# Designing a minibinder against a bacterial polymerase beta nucleotidyltransferase domain-containing protein

The target is a bacterial polymerase beta nucleotidyltransferase domain-containing protein.

Target sequence: MVHVEASGGLMSQLTAEQLEAARQYHRERDAKRRAEREAYRQEWLDQARTAIRQLAPGFPALRRAWLFGSIVQPGRFRRDSDIDIAVECPDLEQESAFWQAMERELRRNVDVRPYVGAIVQAVAWYGEIVYEREDAHSSQQRRKIKP

Starting binder sequence: NWREKFANAKSIEELIEALEDFFEEAKKVPGVKTLVQARKYVNGQYPGYLAYRIAKQLKKISPDKIEEYIEYLKEQGVISEEVAEKIREVLKEM

In silico complex, binder last:
Amino acid sequence: MVHVEASGGLMSQLTAEQLEAARQYHRERDAKRRAEREAYRQEWLDQARTAIRQLAPGFPALRRAWLFGSIVQPGRFRRDSDIDIAVECPDLEQESAFWQAMERELRRNVDVRPYVGAIVQAVAWYGEIVYEREDAHSSQQRRKIKP
Amino acid sequence: NWREKFANAKSIEELIEALEDFFEEAKKVPGVKTLVQARKYVNGQYPGYLAYRIAKQLKKISPDKIEEYIEYLKEQGVISEEVAEKIREVLKEM
Repeated sequence: MVHVEASGGLMSQLTAEQLEAARQYHRERDAKRRAEREAYRQEWLDQARTAIRQLAPGFPALRRAWLFGSIVQPGRFRRDSDIDIAVECPDLEQESAFWQAMERELRRNVDVRPYVGAIVQAVAWYGEIVYEREDAHSSQQRRKIKP
Repeated sequence: NWREKFANAKSIEELIEALEDFFEEAKKVPGVKTLVQARKYVNGQYPGYLAYRIAKQLKKISPDKIEEYIEYLKEQGVISEEVAEKIREVLKEM
């Protein structure tokens, strides 16, 4: 009788130990999954940066390009996520050609958005400038300031 | 703004509404006064943009009705035959 109750106490103690081990296993597994997702995001972020810098110069009307959205936010980028790119490009045909070139290069979905309206705010909060075309006006202003 | 409506269209009707807003914006171009002229202008000047954007949006709206919707857009006069063919070409690469 007493040993059965003590065994019940041991069963309770083993159950508590089993529950804590299960909680620790889940914490460690979740941390590993988060780290793998973050490594995946970082790898694709680098690939997206490289592709933009490689391709953007070929589109003369493309003035600036940003990465924004889940790809620039730790913990947010998934295998089925789009790569969100904001562009300042007043030529619609060049915008779509750049978009097509980016999807061909990266072999996954890209969402090219114009840098207007709500996208300006999204870029201000989460965006990373990747490409900016040099212009002659900026060079002239620098020369004027430099005696 | 028609570009935002275009990107956020959740139905074929909303997609057409965004295109109609684009056509209205095109009337600001000298020599473009009527809706017929605006449709011709937009389809002629921006066939790549229309094709790529419409293809992407149709996949979001109803991937199982894409060809039906391409024909519907042609019947509604909002896309040209050239743009319709370009949509089909783009979709093969997606």

All structures and binding effects here are computed predictions that still need experimental confirmation.

## A7K + L50Y

When you put A7K + L50Y into the starting binder, predicted affinity falls sharply. Binder A7, in helix 1, rests against target R113, while L50 in helix 4 has no stable contact. The variant cannot be placed reliably on the target. Lysine may be repelled by R113, or tyrosine may crowd the binder's own fold. The starting design remains the running best.

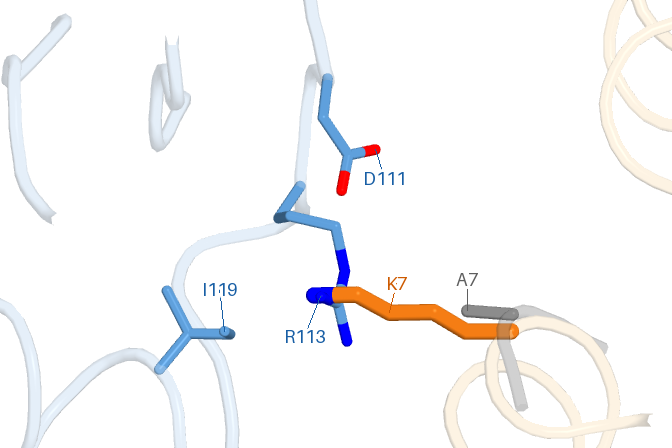
A7K overlaid on the earlier pose, with the old side chain gray, the new one orange, and target D111, R113 and I119 blue. In every panel, a dashed line is a polar contact in that particular model; the text counts only contacts that most of the models share.

## L35E

Following L35E, the binder is predicted to bind more strongly. Position 35 lies in helix 3 and makes no lasting contact with the target as either leucine or glutamate, so contacts don't explain the gain. The added negative charge might act indirectly, through the binder's fold or overall charge. L35E is carried forward in the new running best.

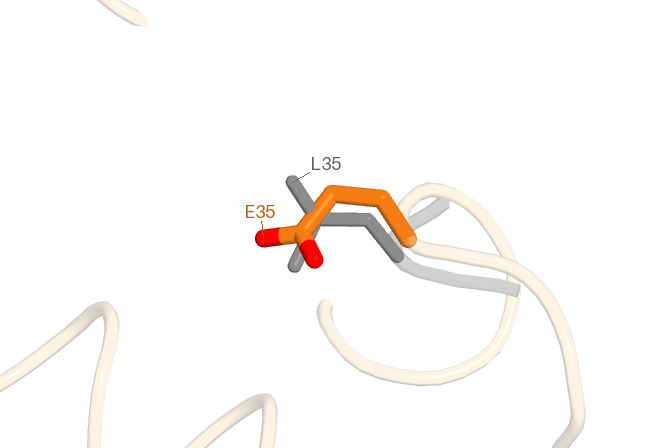
L35E, with no target residue near enough to draw.

## P47R

Modelling P47R shows that it hurts binding. Binder P47, in helix 4, only grazes target E93, and arginine does the same, forming no salt bridge despite the opposite charges. Proline's rigid ring may help set the start of this helix, a job that flexible arginine would do less well. The running best keeps P47.

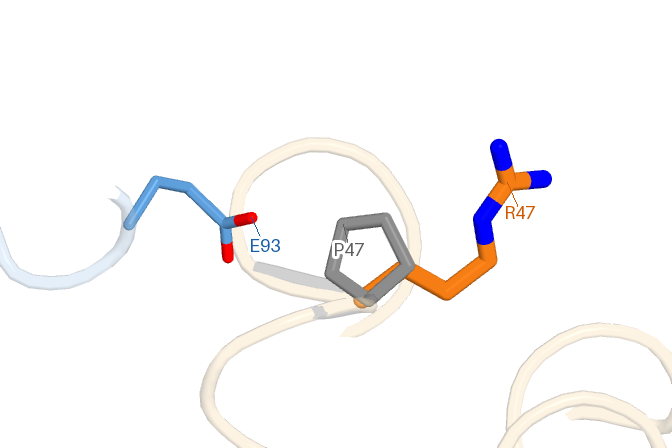
P47R beside target E93.

## R3L + N8S

Predicted binding with R3L + N8S worsens. In helix 1, binder R3 forms a salt bridge with target E95 and leans on target P114. Leucine keeps the P114 contact but has no charge to offer E95. Serine, shorter than N8, gives up a faint touch on target R113. Either loss could matter, and neither mutation is kept.

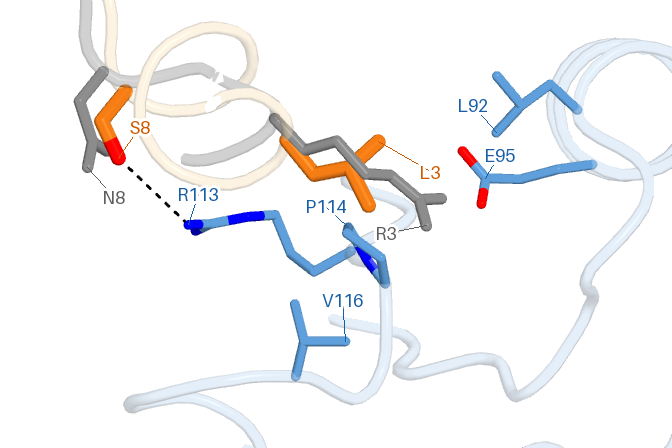
R3L + N8S near target L92, E95, R113, P114 and V116.

## Y46W + K56S

With Y46W + K56S in the binder, predicted affinity drops steeply. Binder Y46, in a loop, lies against target L92. K56, in helix 4, lays its chain along target W99, forms a salt bridge with target E103 and hydrogen-bonds to target N109. The variant has no dependable binding mode. Serine lacks lysine's reach and charge, though the larger tryptophan could also be responsible. Both are dropped.

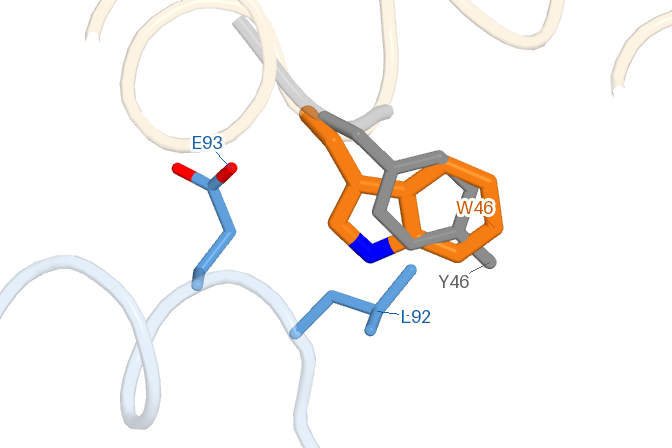
Y46W overlaid on the earlier pose, near target L92 and E93.

## N8F

Following N8F, the binder is expected to bind more weakly. Phenylalanine turns a glancing contact with target R113 into real packing, as aromatic rings often do with arginine. But binder A7 loses its own contact with R113, so the ring seems to displace a neighbour's interaction instead of adding to it. The running best keeps N8.

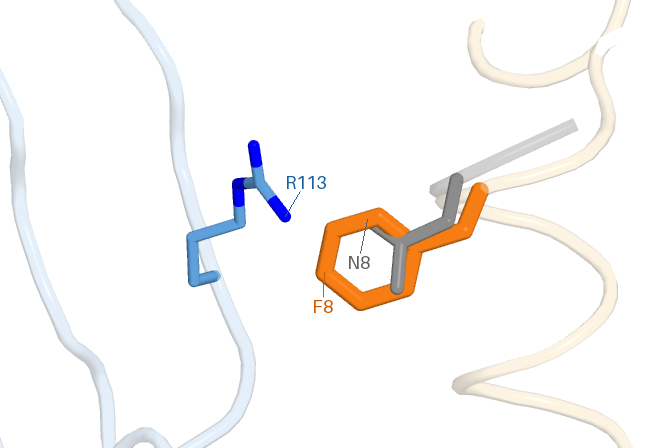
N8F next to target R113.

## K56W

Evaluated alone, K56W badly hurts predicted binding. The lysine's contacts with target W99, E103 and N109 give way to a complex too uncertain to interpret. Tryptophan is hydrophobic enough to suit W99, but it is bulky and cannot form a salt bridge with E103. This single mutation suggests that the site depends on lysine's slim shape, its charged tip or both. K56 stays.

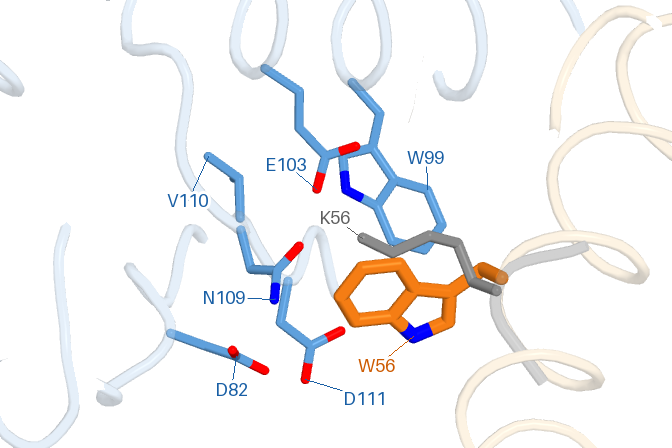
K56W overlaid on the earlier pose, among target D82, W99, E103, N109, V110 and D111.

## P47S + K56H

Computed binding with P47S + K56H is much worse, and the binder finds no convincing position on the target. Histidine is shorter than lysine and mostly neutral, making it a doubtful partner for target E103. Serine also removes the proline beside target E93, where arginine was already unfavorable. Both mutations may contribute, and neither is retained.

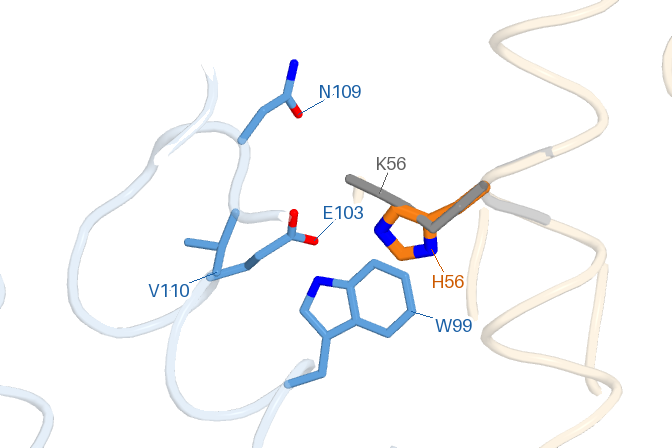
K56H overlaid on the earlier pose, near target W99, E103, N109 and V110.

## N8W + K56I

When you put N8W + K56I into the binder, predicted affinity plunges and the docking becomes unreliable. Isoleucine offers a nonpolar surface for target W99 but nothing polar for target E103 or N109. Tryptophan at position 8 brings a large ring to the spot beside target R113 where phenylalanine fared poorly. Their effects can't be separated, and the running best stands.

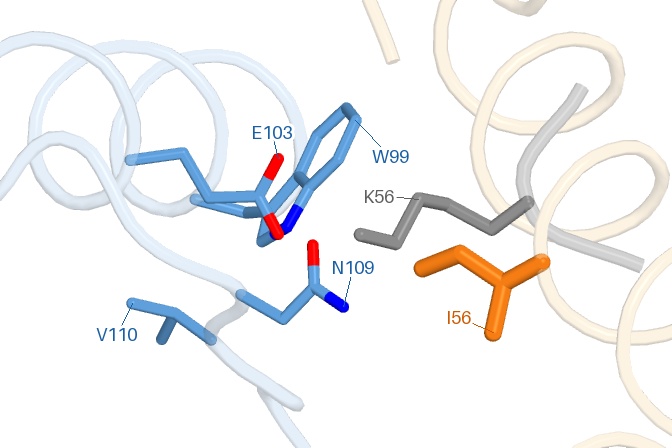
K56I near target W99, E103, N109 and V110.

## R53Y + E93D

Following R53Y + E93D, the binder is predicted to bind far more weakly. Binder R53, in helix 4, packs against target W99 and hydrogen-bonds to the backbone of target V112, though it sits near the like charge of target R113. Tyrosine keeps W99, packs against target E95 and S96 and hydrogen-bonds to E95, but loses the V112 bond.

In helix 6, shortening the binder's own E93 to aspartate preserves a salt bridge with target R104 but drops a hydrogen bond to target Q100. Binder Y49 also loses its backbone hydrogen bond to target S96. The new contacts apparently fail to repay these losses, and both mutations are discarded.

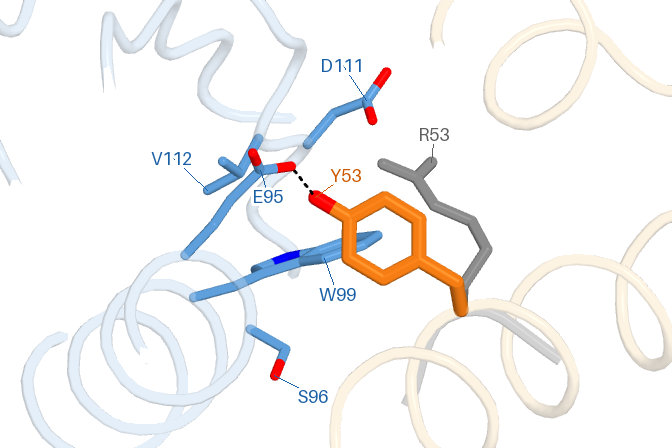
R53Y among target E95, S96, W99, D111 and V112.

## V90M + E93R

In the models, V90M + E93R hurts binding severely. Binder position 90, in helix 6, just brushes target Q100 as either valine or methionine. Arginine at binder position 93 loses both the Q100 hydrogen bond and the salt bridge with target R104, and binder E4 lets go of the backbone of target A118. Reversing the charge opposite R104 is the likelier cause, although it isn't tested alone. Neither mutation is kept.

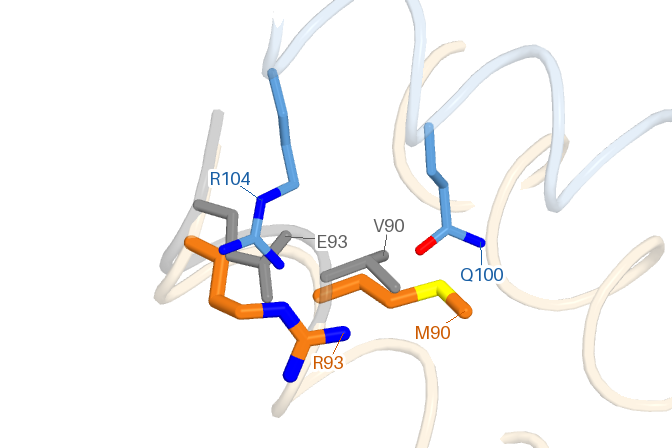
E93R + V90M near target Q100 and R104.

## R3L + K56R

Predicted binding with R3L + K56R deteriorates greatly, with no trustworthy arrangement of the two proteins. Leucine removes the charge that pairs with target E95. Arginine keeps the charge at position 56, but its broad tip may not fit among target W99, E103 and N109. R3L still docked when paired with N8S, which casts suspicion on K56R without proving the case. The running best is unchanged.

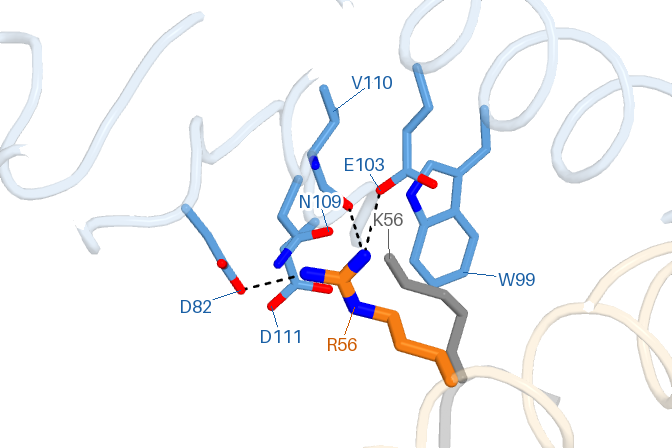
K56R among target D82, W99, E103, N109, V110 and D111.

## A7E + K56Y

With A7E + K56Y in place, computed affinity falls a long way. Glutamate at position 7 could in principle pair with target R113, but the modelled complex is too uncertain to show it. Tyrosine, like tryptophan before it, replaces the lysine facing target E103 with an uncharged ring, which could be enough to explain the drop. Both are left behind.

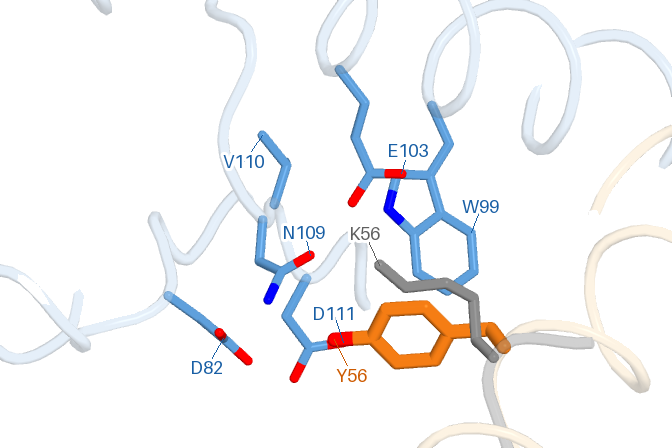
K56Y overlaid on the earlier pose, among target D82, W99, E103, N109, V110 and D111.

## R3L + T34S

Following R3L + T34S, weaker binding is predicted. Leucine again holds on to target P114 and loses the E95 salt bridge. Loop position 34 has no consistent target contact before or after. Elsewhere in helix 1, binder W2, E4 and A7 lose their respective contacts with target L92, A118 and R113, suggesting that the helix sits less snugly. The pair is not adopted.

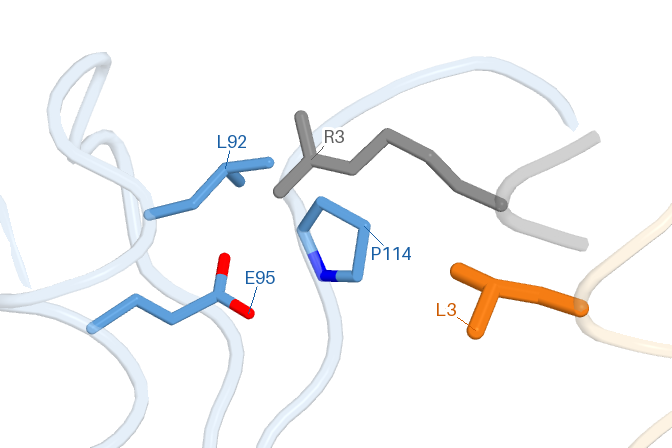
R3L near target L92, E95 and P114.

## N8H + K56S

Evaluating N8H + K56S shows heavy damage to predicted binding, and no clear docked structure emerges. Histidine puts a ring where N8 lightly touches target R113, while serine again removes the long, charged side chain serving target W99, E103 and N109. Seeing this result with K56S in a different pairing points toward position 56, though N8H may contribute. Neither is carried forward.

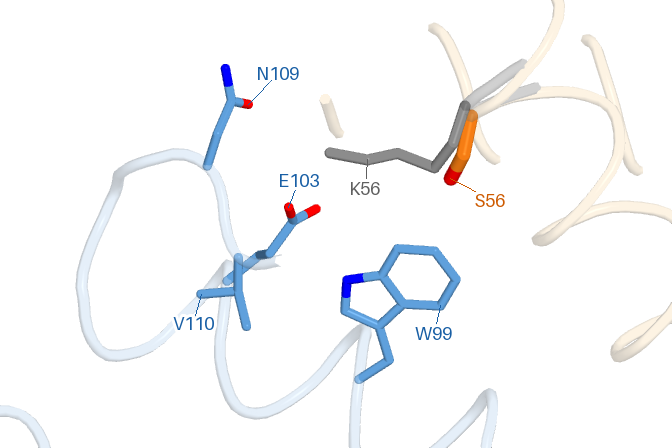
K56S overlaid on the earlier pose, near target W99, E103, N109 and V110.

## R3L + I61Y

Predicted binding with R3L + I61Y improves. Leucine gives up the E95 salt bridge and only skims target L92, P114 and R143. Position 61, in helix 4, makes no sustained target contact as isoleucine or tyrosine.

The gains lie elsewhere. Binder K60 forms a salt bridge with target D82, K56 adds packing against target E103, and A7 moves from target R113 to P114, while Y49 stops packing against target S96. The binder appears to settle differently. R3L's other pairings all fared worse, hinting that I61Y matters, but neither mutation is tested alone. Both join L35E in the new running best.

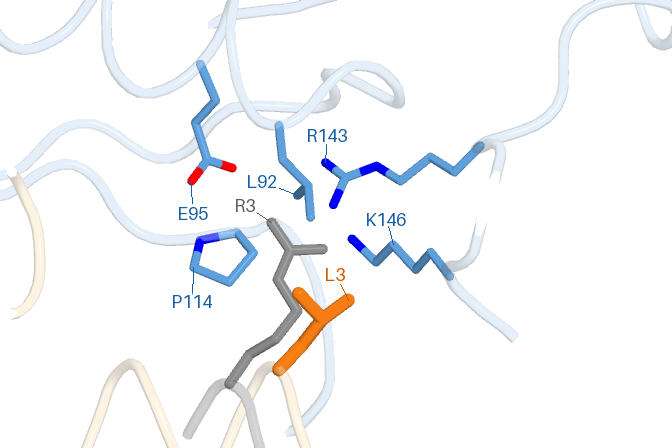
R3L near target L92, E95, P114, R143 and K146.

## G44S

When you put G44S into the binder, predicted affinity holds about level. Neither glycine nor serine at this helix 3 position engages the target in a lasting way, so the small added side chain seems to be tolerated without contributing. The running best keeps G44.

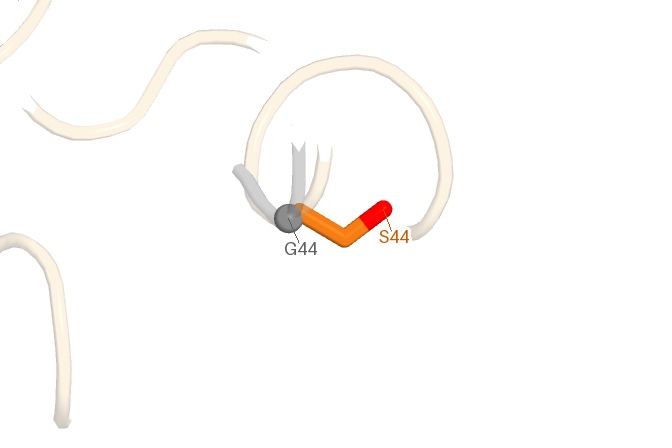
G44S, with no target residue within drawing range.

## What this target wants from a binder

The best design overall carries R3L + L35E + I61Y. It has a confidently modelled interface and is predicted to bind far better than the starting binder.

Final binder sequence: NWLEKFANAKSIEELIEALEDFFEEAKKVPGVKTEVQARKYVNGQYPGYLAYRIAKQLKKYSPDKIEEYIEYLKEQGVISEEVAEKIREVLKEM

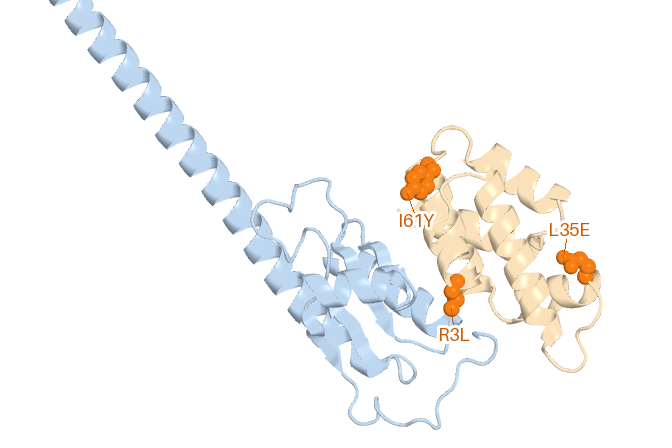
The whole final complex, with the target pale blue, the binder pale orange and side chains that differ from the start as orange spheres.

The predictions favor an interface built around binder helix 4. G48 and Y49 make backbone hydrogen bonds with target E93, and Y49 with target S96. Aromatic Y52 covers target W99 and Q100 and hydrogen-bonds to E103. R53 and K56 lay long side chains against W99, with their charged tips pairing with target E95 and E103, while K60 reaches target D82. Lysine looks especially important at position 56: every design replacing it does far worse, although only K56W isolates the position.

Around this core, binder W2, Y46 and Y49 supply aromatic cover for target L92, and F22, Y41 and Y46 do so for target I145. Small A7 fits against target P114, polar N8 hydrogen-bonds to target R113, and the binder's E93 provides the length and negative charge to engage target Q100 and R104.

The models argue against replacing K56, putting a bulky ring at position 8 or trading P47 for arginine. More tentatively, they disfavor shortening or reversing the charge of binder E93, and tyrosine at position 53. They favor preserving these contacts while exploring positions outside the interface, such as 35 and 61, since both predicted improvements include a mutation with no steady target contact.